Tuning a minibinder against phosphoribosylpyrophosphate synthetase

The target was a bacterial phosphoribosylpyrophosphate synthetase, possibly a single domain of it. Its site comprised a helix with both acidic and hydrophobic side chains, along with neighboring strands and loops.

Target sequence: MILSQSNTLTEDIAAARVAGFTSDFMYRDGRLLCRTNDRWYQIKDLTLIEYCRHEGMNDPSDSSILFLIETNDSIKGCLTSAYGKDADTDLIDFVMSLEKKEK

Starting minibinder, 94 residues: MLSKKERRRKMFRKLFKFVLMLYQTYGGDIDMVLKVIKRFARKQGYSEKDIKIFVEFFRKFLKEHGGNKEIEENPEEYLKKYEKEFMKLVKEYQ

Backbone model:
Amino acid sequence: MILSQSNTLTEDIAAARVAGFTSDFMYRDGRLLCRTNDRWYQIKDLTLIEYCRHEGMNDPSDSSILFLIETNDSIKGCLTSAYGKDADTDLIDFVMSLEKKEK
Amino acid sequence: MLSKKERRRKMFRKLFKFVLMLYQTYGGDIDMVLKVIKRFARKQGYSEKDIKIFVEFFRKFLKEHGGNKEIEENPEEYLKKYEKEFMKLVKEYQ
Repeated sequence: MILSQSNTLTEDIAAARVAGFTSDFMYRDGRLLCRTNDRWYQIKDLTLIEYCRHEGMNDPSDSSILFLIETNDSIKGCLTSAYGKDADTDLIDFVMSLEKKEK
Repeated sequence: MLSKKERRRKMFRKLFKFVLMLYQTYGGDIDMVLKVIKRFARKQGYSEKDIKIFVEFFRKFLKEHGGNKEIEENPEEYLKKYEKEFMKLVKEYQ
């Protein structure tokens, strides 16, 4: 396990980087853009490795979810989503469509 | 072409692998998790009857096992057991 609920978001991002998850992903219209290499990935190209929820420091209802994702061409990166009143349900549905790594 | 039984089993397996992730995602809010499950299944073309069965099963499951890290981290080890329980519930709706 790379991520921990006892860590802050900043600590977990740092841990993810140490573990090789150094790329940044952005969700857009059913696909992920890797902002580090400017490539687009579809559901079939992606595997969910880990996830962890972090509460917002100023407003606990403004939490975020950090997802660790690996591509079929071995790019490892992070995807962050807001949780709370602004939660992106399309993003959550997208993540649920991914293959999920088992321990 | 999948039978109705096989379609339900397939969706159950997908939902089971993610349900405790959703529980963590929504801070233990079972009603929110169930809302997401309904939306996901509806988008995949499952009937409201199917969705009612999923919701009934996962409401009970989350009340008993929400926050269970062993199941969350190792869902495949528990899948066969809970799939069997799910299929028993499916029979009750026939």

Every structure and outcome described here was computed, not measured.

At the outset, the binder's first helix laid Phe18, Met21 and Leu22 over the target's Val95 and Met96. Its second helix paired Arg39 and Lys43 with target Asp90 and Asp93, and later helices reached target Tyr51 and both ends of the target chain. Each round modified the incumbent, the best design so far, and was judged against it. Substitutions were carried forward only when the variant became the incumbent.

Round 1. Gln24→Trp, Tyr26→Phe and Phe40→Arg were predicted to diminish binding greatly. The binder adopted a different pose. Gln24 had packed against target Tyr51 and Arg53 and hydrogen-bonded to the latter's backbone, whereas tryptophan only grazed Tyr51. Phe26 lacked the earlier backbone bond to target Tyr83, and Arg40 gained a salt bridge to target Asp93 but lost contact with Met96. No single substitution could be blamed.

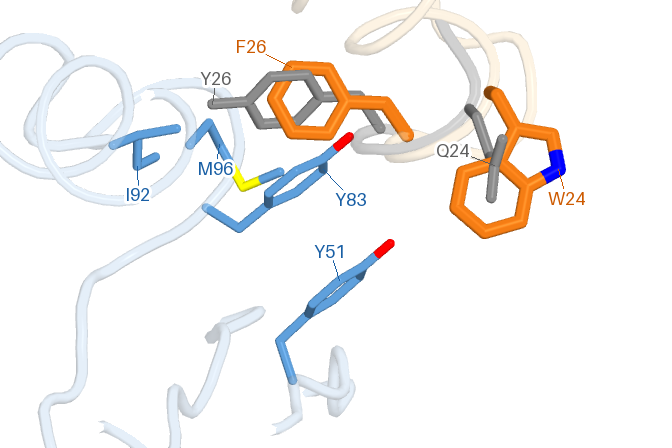
Tyr26→Phe and Gln24→Trp near target Tyr51, Tyr83 and Ile92, with the old binder laid onto the new pose, old side chains gray, new ones orange and target residues blue. In every panel, a dashed line is a polar contact in that particular model; the text counts only contacts that most of the models share.

Round 2. Phe18→His was expected to reduce affinity. Phenylalanine had covered target Val95, Met96 and Lys100, but histidine packed only against Met96. It hydrogen-bonded to the backbone of target Met96 and Leu98, while binder Lys14 lost its bonds there. The smaller, more polar ring apparently surrendered hydrophobic contact merely to replace existing bonds.

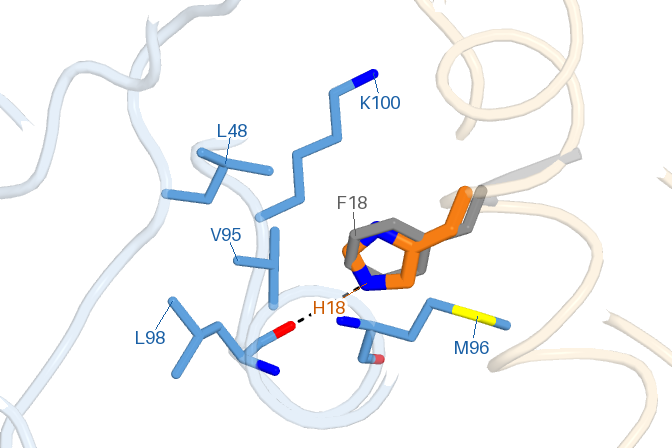
Phe18→His beside target Val95, Met96, Leu98 and Lys100.

Round 3. With Lys43→Asn, the design was predicted to bind worse. Lysine had formed salt bridges with target Asp90 and Asp93, while the short, neutral asparagine hardly reached Asp93. This acidic patch probably needed both length and positive charge.

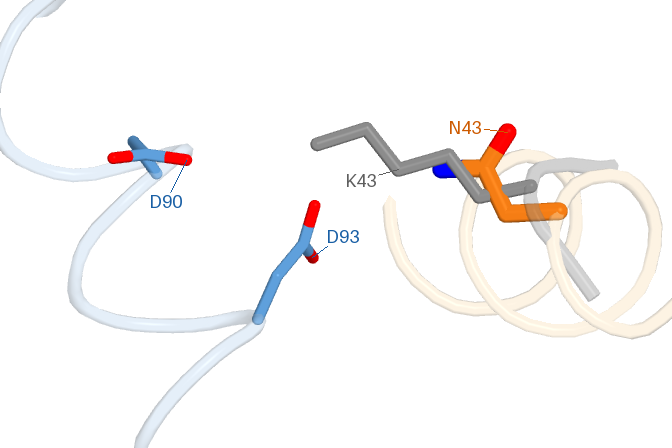
Lys43→Asn opposite target Asp90 and Asp93.

Round 4. Phe18→Ile, Glu72→Met and Glu73→Gln were predicted to destabilize the complex severely. The original residues had supplied, respectively, packing around target Met96, a hydrogen bond to Tyr51 and a salt bridge to Lys103. The variant could not be placed reliably, so no new contacts were available to explain the result.

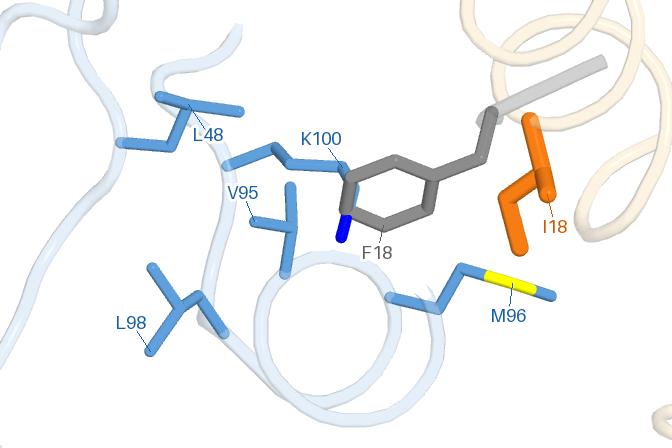
Phe18→Ile with target Leu48, Val95, Met96 and Lys100.

Round 5. Pairing Gly27→Trp with Phe40→Val was expected to hurt badly, and the binding orientation was left uncertain. A bulky ring may have suited the glycine's loop poorly, or valine may have been too small to replace phenylalanine against target Asp93 and Met96.

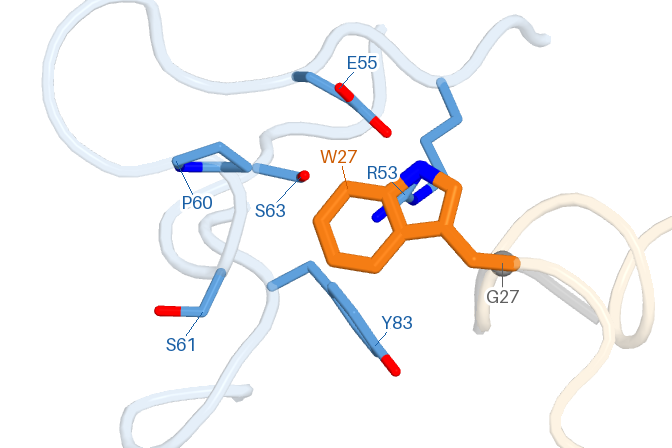
Gly27→Trp, laid onto the earlier design's pose, near target Arg53, Glu55 and Tyr83.

Round 6. Lys14→Arg was predicted to boost binding, and the variant became the incumbent. Arginine kept lysine's hydrogen bonds to the backbone of target Met96 and Leu98, and added both a backbone bond and packing at Ser97. Its broad guanidinium group likely suited the carbonyls exposed where the target helix ended.

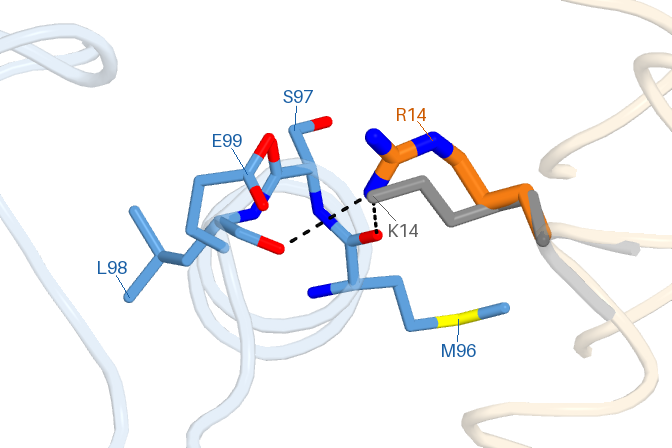
Lys14→Arg beside target Met96, Ser97, Leu98 and Glu99.

Round 7. Gly27→Glu and Met87→Glu were expected to enhance affinity, and both were kept. Where glycine had only brushed target Arg53, Glu27 rested against Tyr83 and Gly84. Binder Thr25 gained a backbone-to-backbone bond with target Gly84, and binder Arg14 a salt bridge with target Glu99, although binder Gln24 lost contacts. Position 87 had no lasting target contact, making Glu27 the likelier contributor, but neither was tested alone.

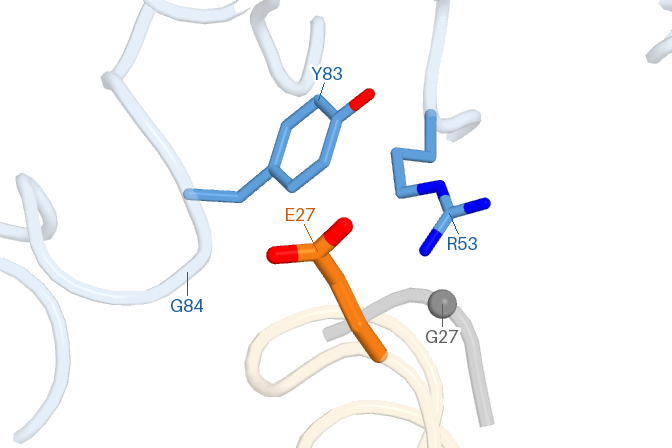
Gly27→Glu near target Arg53, Tyr83 and Gly84.

Round 8. A variant carrying Arg14→Ile and Glu76→Ser was predicted to bind far worse. Isoleucine's side chain cannot donate hydrogen bonds, and it lost arginine's hold on the target backbone as well as the salt bridge to Glu99. A new bond from Ser76 to target Glu102 evidently did not compensate.

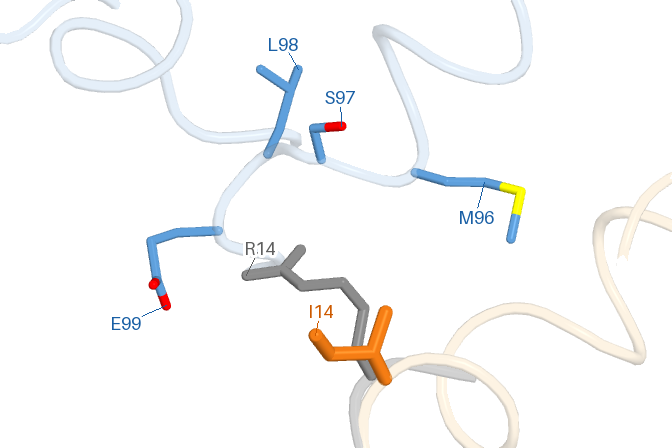
Arg14→Ile beside target Met96 through Glu99.

Round 9. Arg14→Ile and Glu76→Ser, now joined by Gln24→Asn, were expected to reduce affinity sharply. Ile14 again scarcely met target Met96, and Asn24 lost the bond from its own backbone to target Arg53. The loss of arginine's network remained a plausible cause.

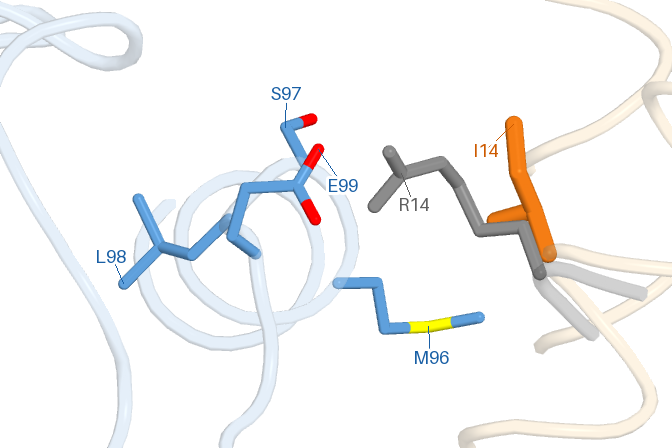
Arg14→Ile with target Met96, Ser97, Leu98 and Glu99.

Round 10. Thr25→Met with Glu27→Tyr was predicted to diminish binding. Tyr27 hydrogen-bonded to target Glu55 and Ser63, and Met25 added packing against target Tyr83. However, position 25 lost its backbone bond to target Gly84, and binder Arg39 its salt bridge to target Asp90. The new contacts seemed to be worth less than those that disappeared.

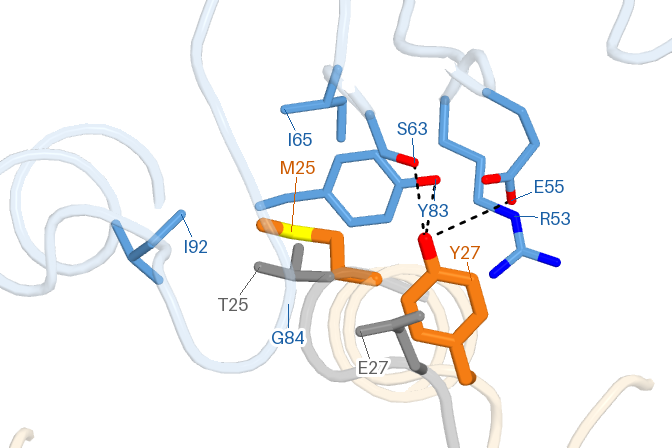
Thr25→Met and Glu27→Tyr among target Glu55, Ser63, Tyr83 and Gly84.

Round 11. Together, Phe18→Tyr, Thr25→Ile and Gln44→Asn were predicted to stabilize the complex, and all entered the incumbent. Tyr18 preserved the ring's packing while adding hydrogen bonds to the backbone of target Val95 and Leu98; histidine had gained bonds only while losing packing. Ile25 retained its contacts with target Ile65, Ile92 and Gly84 and also reached Tyr83. Position 44 made no persistent target contact, so the other two probably mattered more, though their shares were not separated.

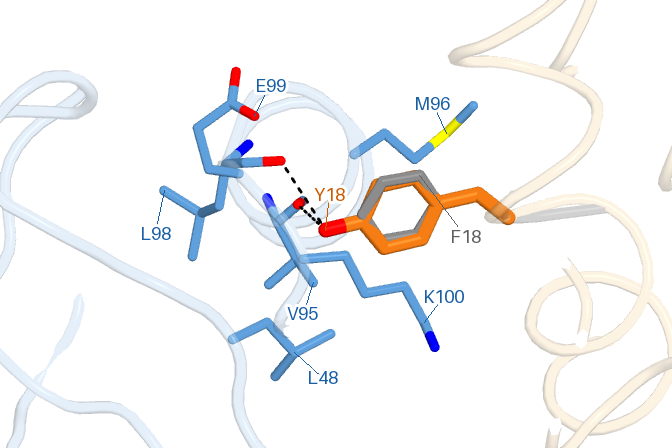
Phe18→Tyr among target Leu48, Val95, Met96, Leu98 and Lys100.

Round 12. Applied to the new incumbent, Arg14→Ile and Glu76→Ser were expected to hurt greatly. Ser76 bonded to target Glu102, but arginine's network vanished and binder Tyr18 slipped off target Val95. Tyrosine apparently could not stand in for arginine at the end of the target helix.

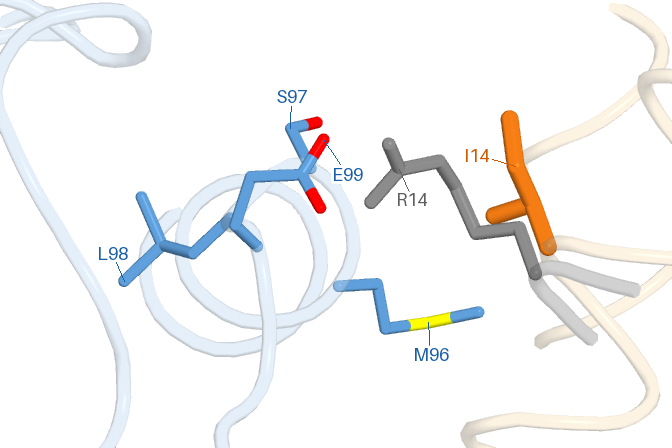
Arg14→Ile facing the target segment from Met96 to Glu99.

Round 13. Arg39→Lys, Lys69→Tyr and Glu72→Lys gave a design predicted to bind much worse. Despite keeping the positive charge, Lys39 lost the salt bridges to target Asp90 and Asp93. Tyr69 gave up the hydrogen bond to target Gln5, and Lys72 the one to target Tyr51. These polar losses may have been cumulative.

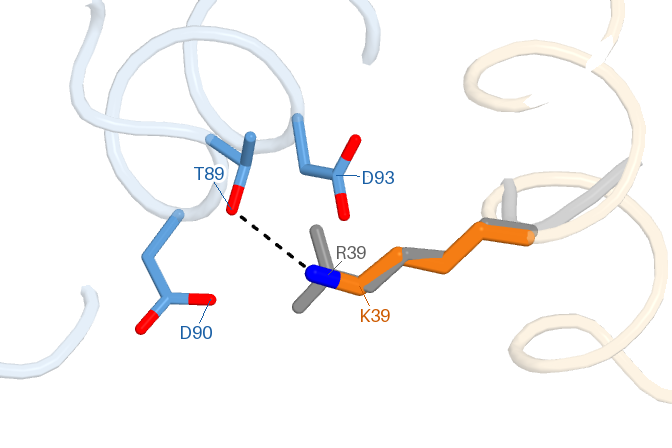
Arg39→Lys opposite target Thr89, Asp90 and Asp93.

Round 14. Arg39→Glu, Glu72→Asp and Glu76→Asn were expected to reduce affinity. Asp72 preserved both bonding and packing with target Tyr51, whereas Asn76 lost a bond to the backbone of target Lys103. Glu39 no longer engaged the target, making charge reversal beside the acidic patch the leading suspect.

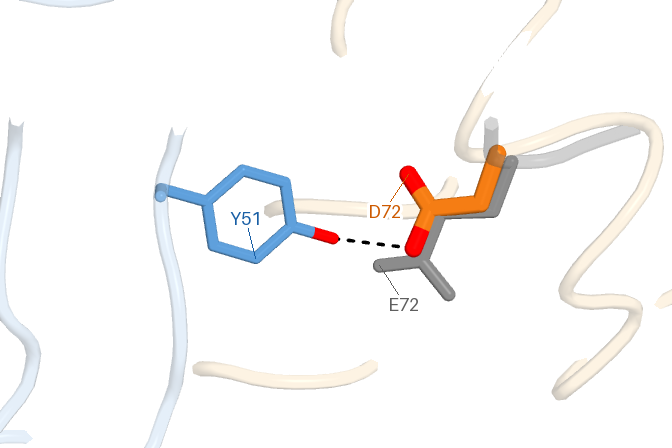
Glu72→Asp beside target Tyr51.

Round 15. Combining Arg14→Lys, Gln24→His and Glu92→Lys was predicted to destabilize the complex markedly. Lys14 kept the backbone bonds but lost packing with target Ser97 and the salt bridge to Glu99. His24 gained contacts around target Tyr51, yet neighboring binder Ile25 let go of target Tyr83, Gly84 and Ile92. Binder position 92 stayed out of steady contact, so the trouble probably lay at 14, 24 or both.

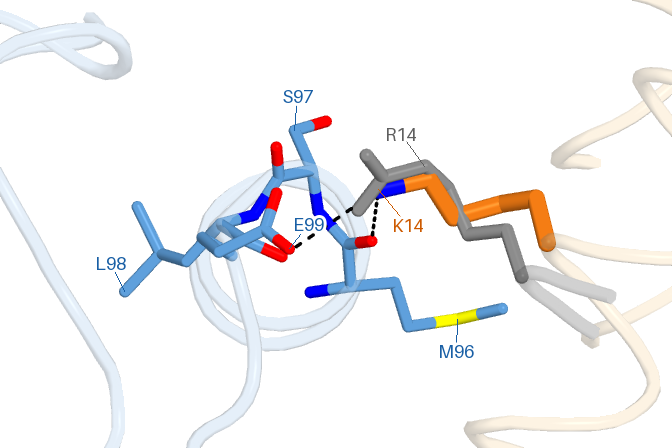
Arg14→Lys near target Met96, Ser97, Leu98 and Glu99.

Round 16. Ile25→Met alone was predicted to diminish binding. Methionine met the same target residues and kept the backbone bond to Gly84, while binder Tyr26 lost contact with target Ala87. The contacts explained little; perhaps the stiffer, branched isoleucine fitted better.

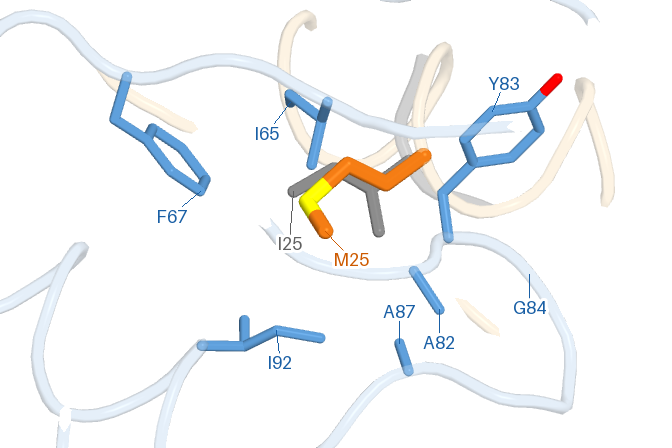
Ile25→Met among target Ile65, Tyr83, Gly84, Ala87 and Ile92.

Round 17. Leu20→Phe, Gln24→Asp and Asn74→His were expected to hurt. Asp24 gained a salt bridge to target Arg53, while Phe20, like leucine, only skimmed target Tyr51. His74 lost the hydrogen bond to target Lys103, and binder Lys69 lost its bond to target Gln5. Those losses may have outweighed the new charge pair.

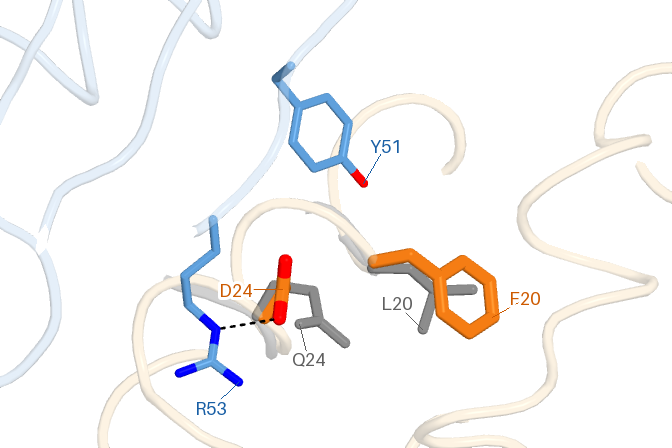
Gln24→Asp and Leu20→Phe near target Tyr51 and Arg53.

Round 18. With only Arg14→Ala, the design was predicted to bind far worse. Alanine kept none of arginine's contacts, and binder Tyr18 lost its hold on target Val95. This isolated position 14 and suggested that removing arginine also accounted for much of the decline in the Ile14 variants.

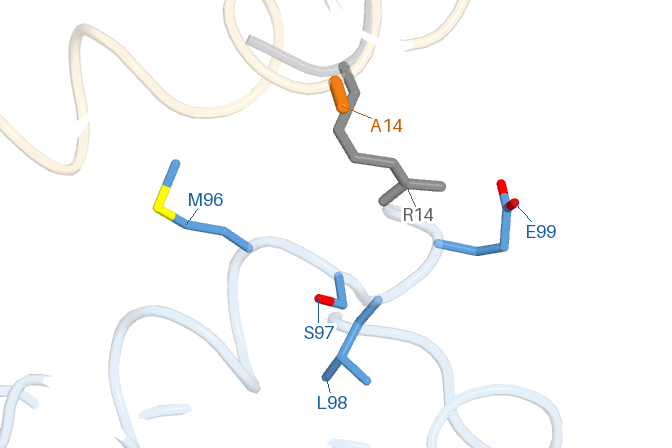
Arg14→Ala beside target Met96 through Glu99.

The best design overall came from round 11 and was predicted to bind far better than the start. It carried Lys14→Arg, Phe18→Tyr, Thr25→Ile, Gly27→Glu, Gln44→Asn and Met87→Glu.

Final sequence: MLSKKERRRKMFRRLFKYVLMLYQIYEGDIDMVLKVIKRFARKNGYSEKDIKIFVEFFRKFLKEHGGNKEIEENPEEYLKKYEKEFEKLVKEYQ

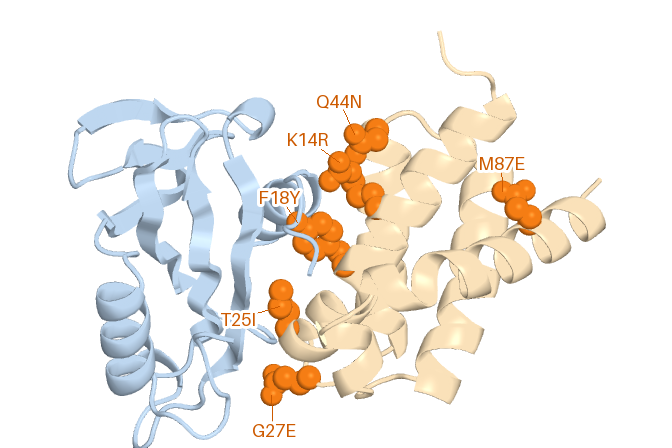
The final complex, with the target pale blue, the binder pale orange and side chains that differ from the start as orange spheres.

The predictions favored a binder that gripped the end of the target helix. The clearest preference was arginine at binder position 14, bonding to the target backbone and Glu99. Position 18 called for a large aromatic ring over target Val95 and Met96, with tyrosine adding backbone bonds and binder Met21, Leu22 and Phe40 extending the hydrophobic cover. Near target Tyr83 and Gly84, the favored pair was a branched, hydrophobic isoleucine at 25 and glutamate at 27.

Around that core, the models preferred long, positive side chains at binder positions 39 and 43, facing the target's acidic patch, and retained hydrogen-bonding residues at 69, 72, 74 and 76, though these four were only changed in combinations. They argued against small or nonpolar residues at 14, histidine at 18, methionine at 25, removing positive charge opposite the aspartates, and adding contacts at the expense of established ones.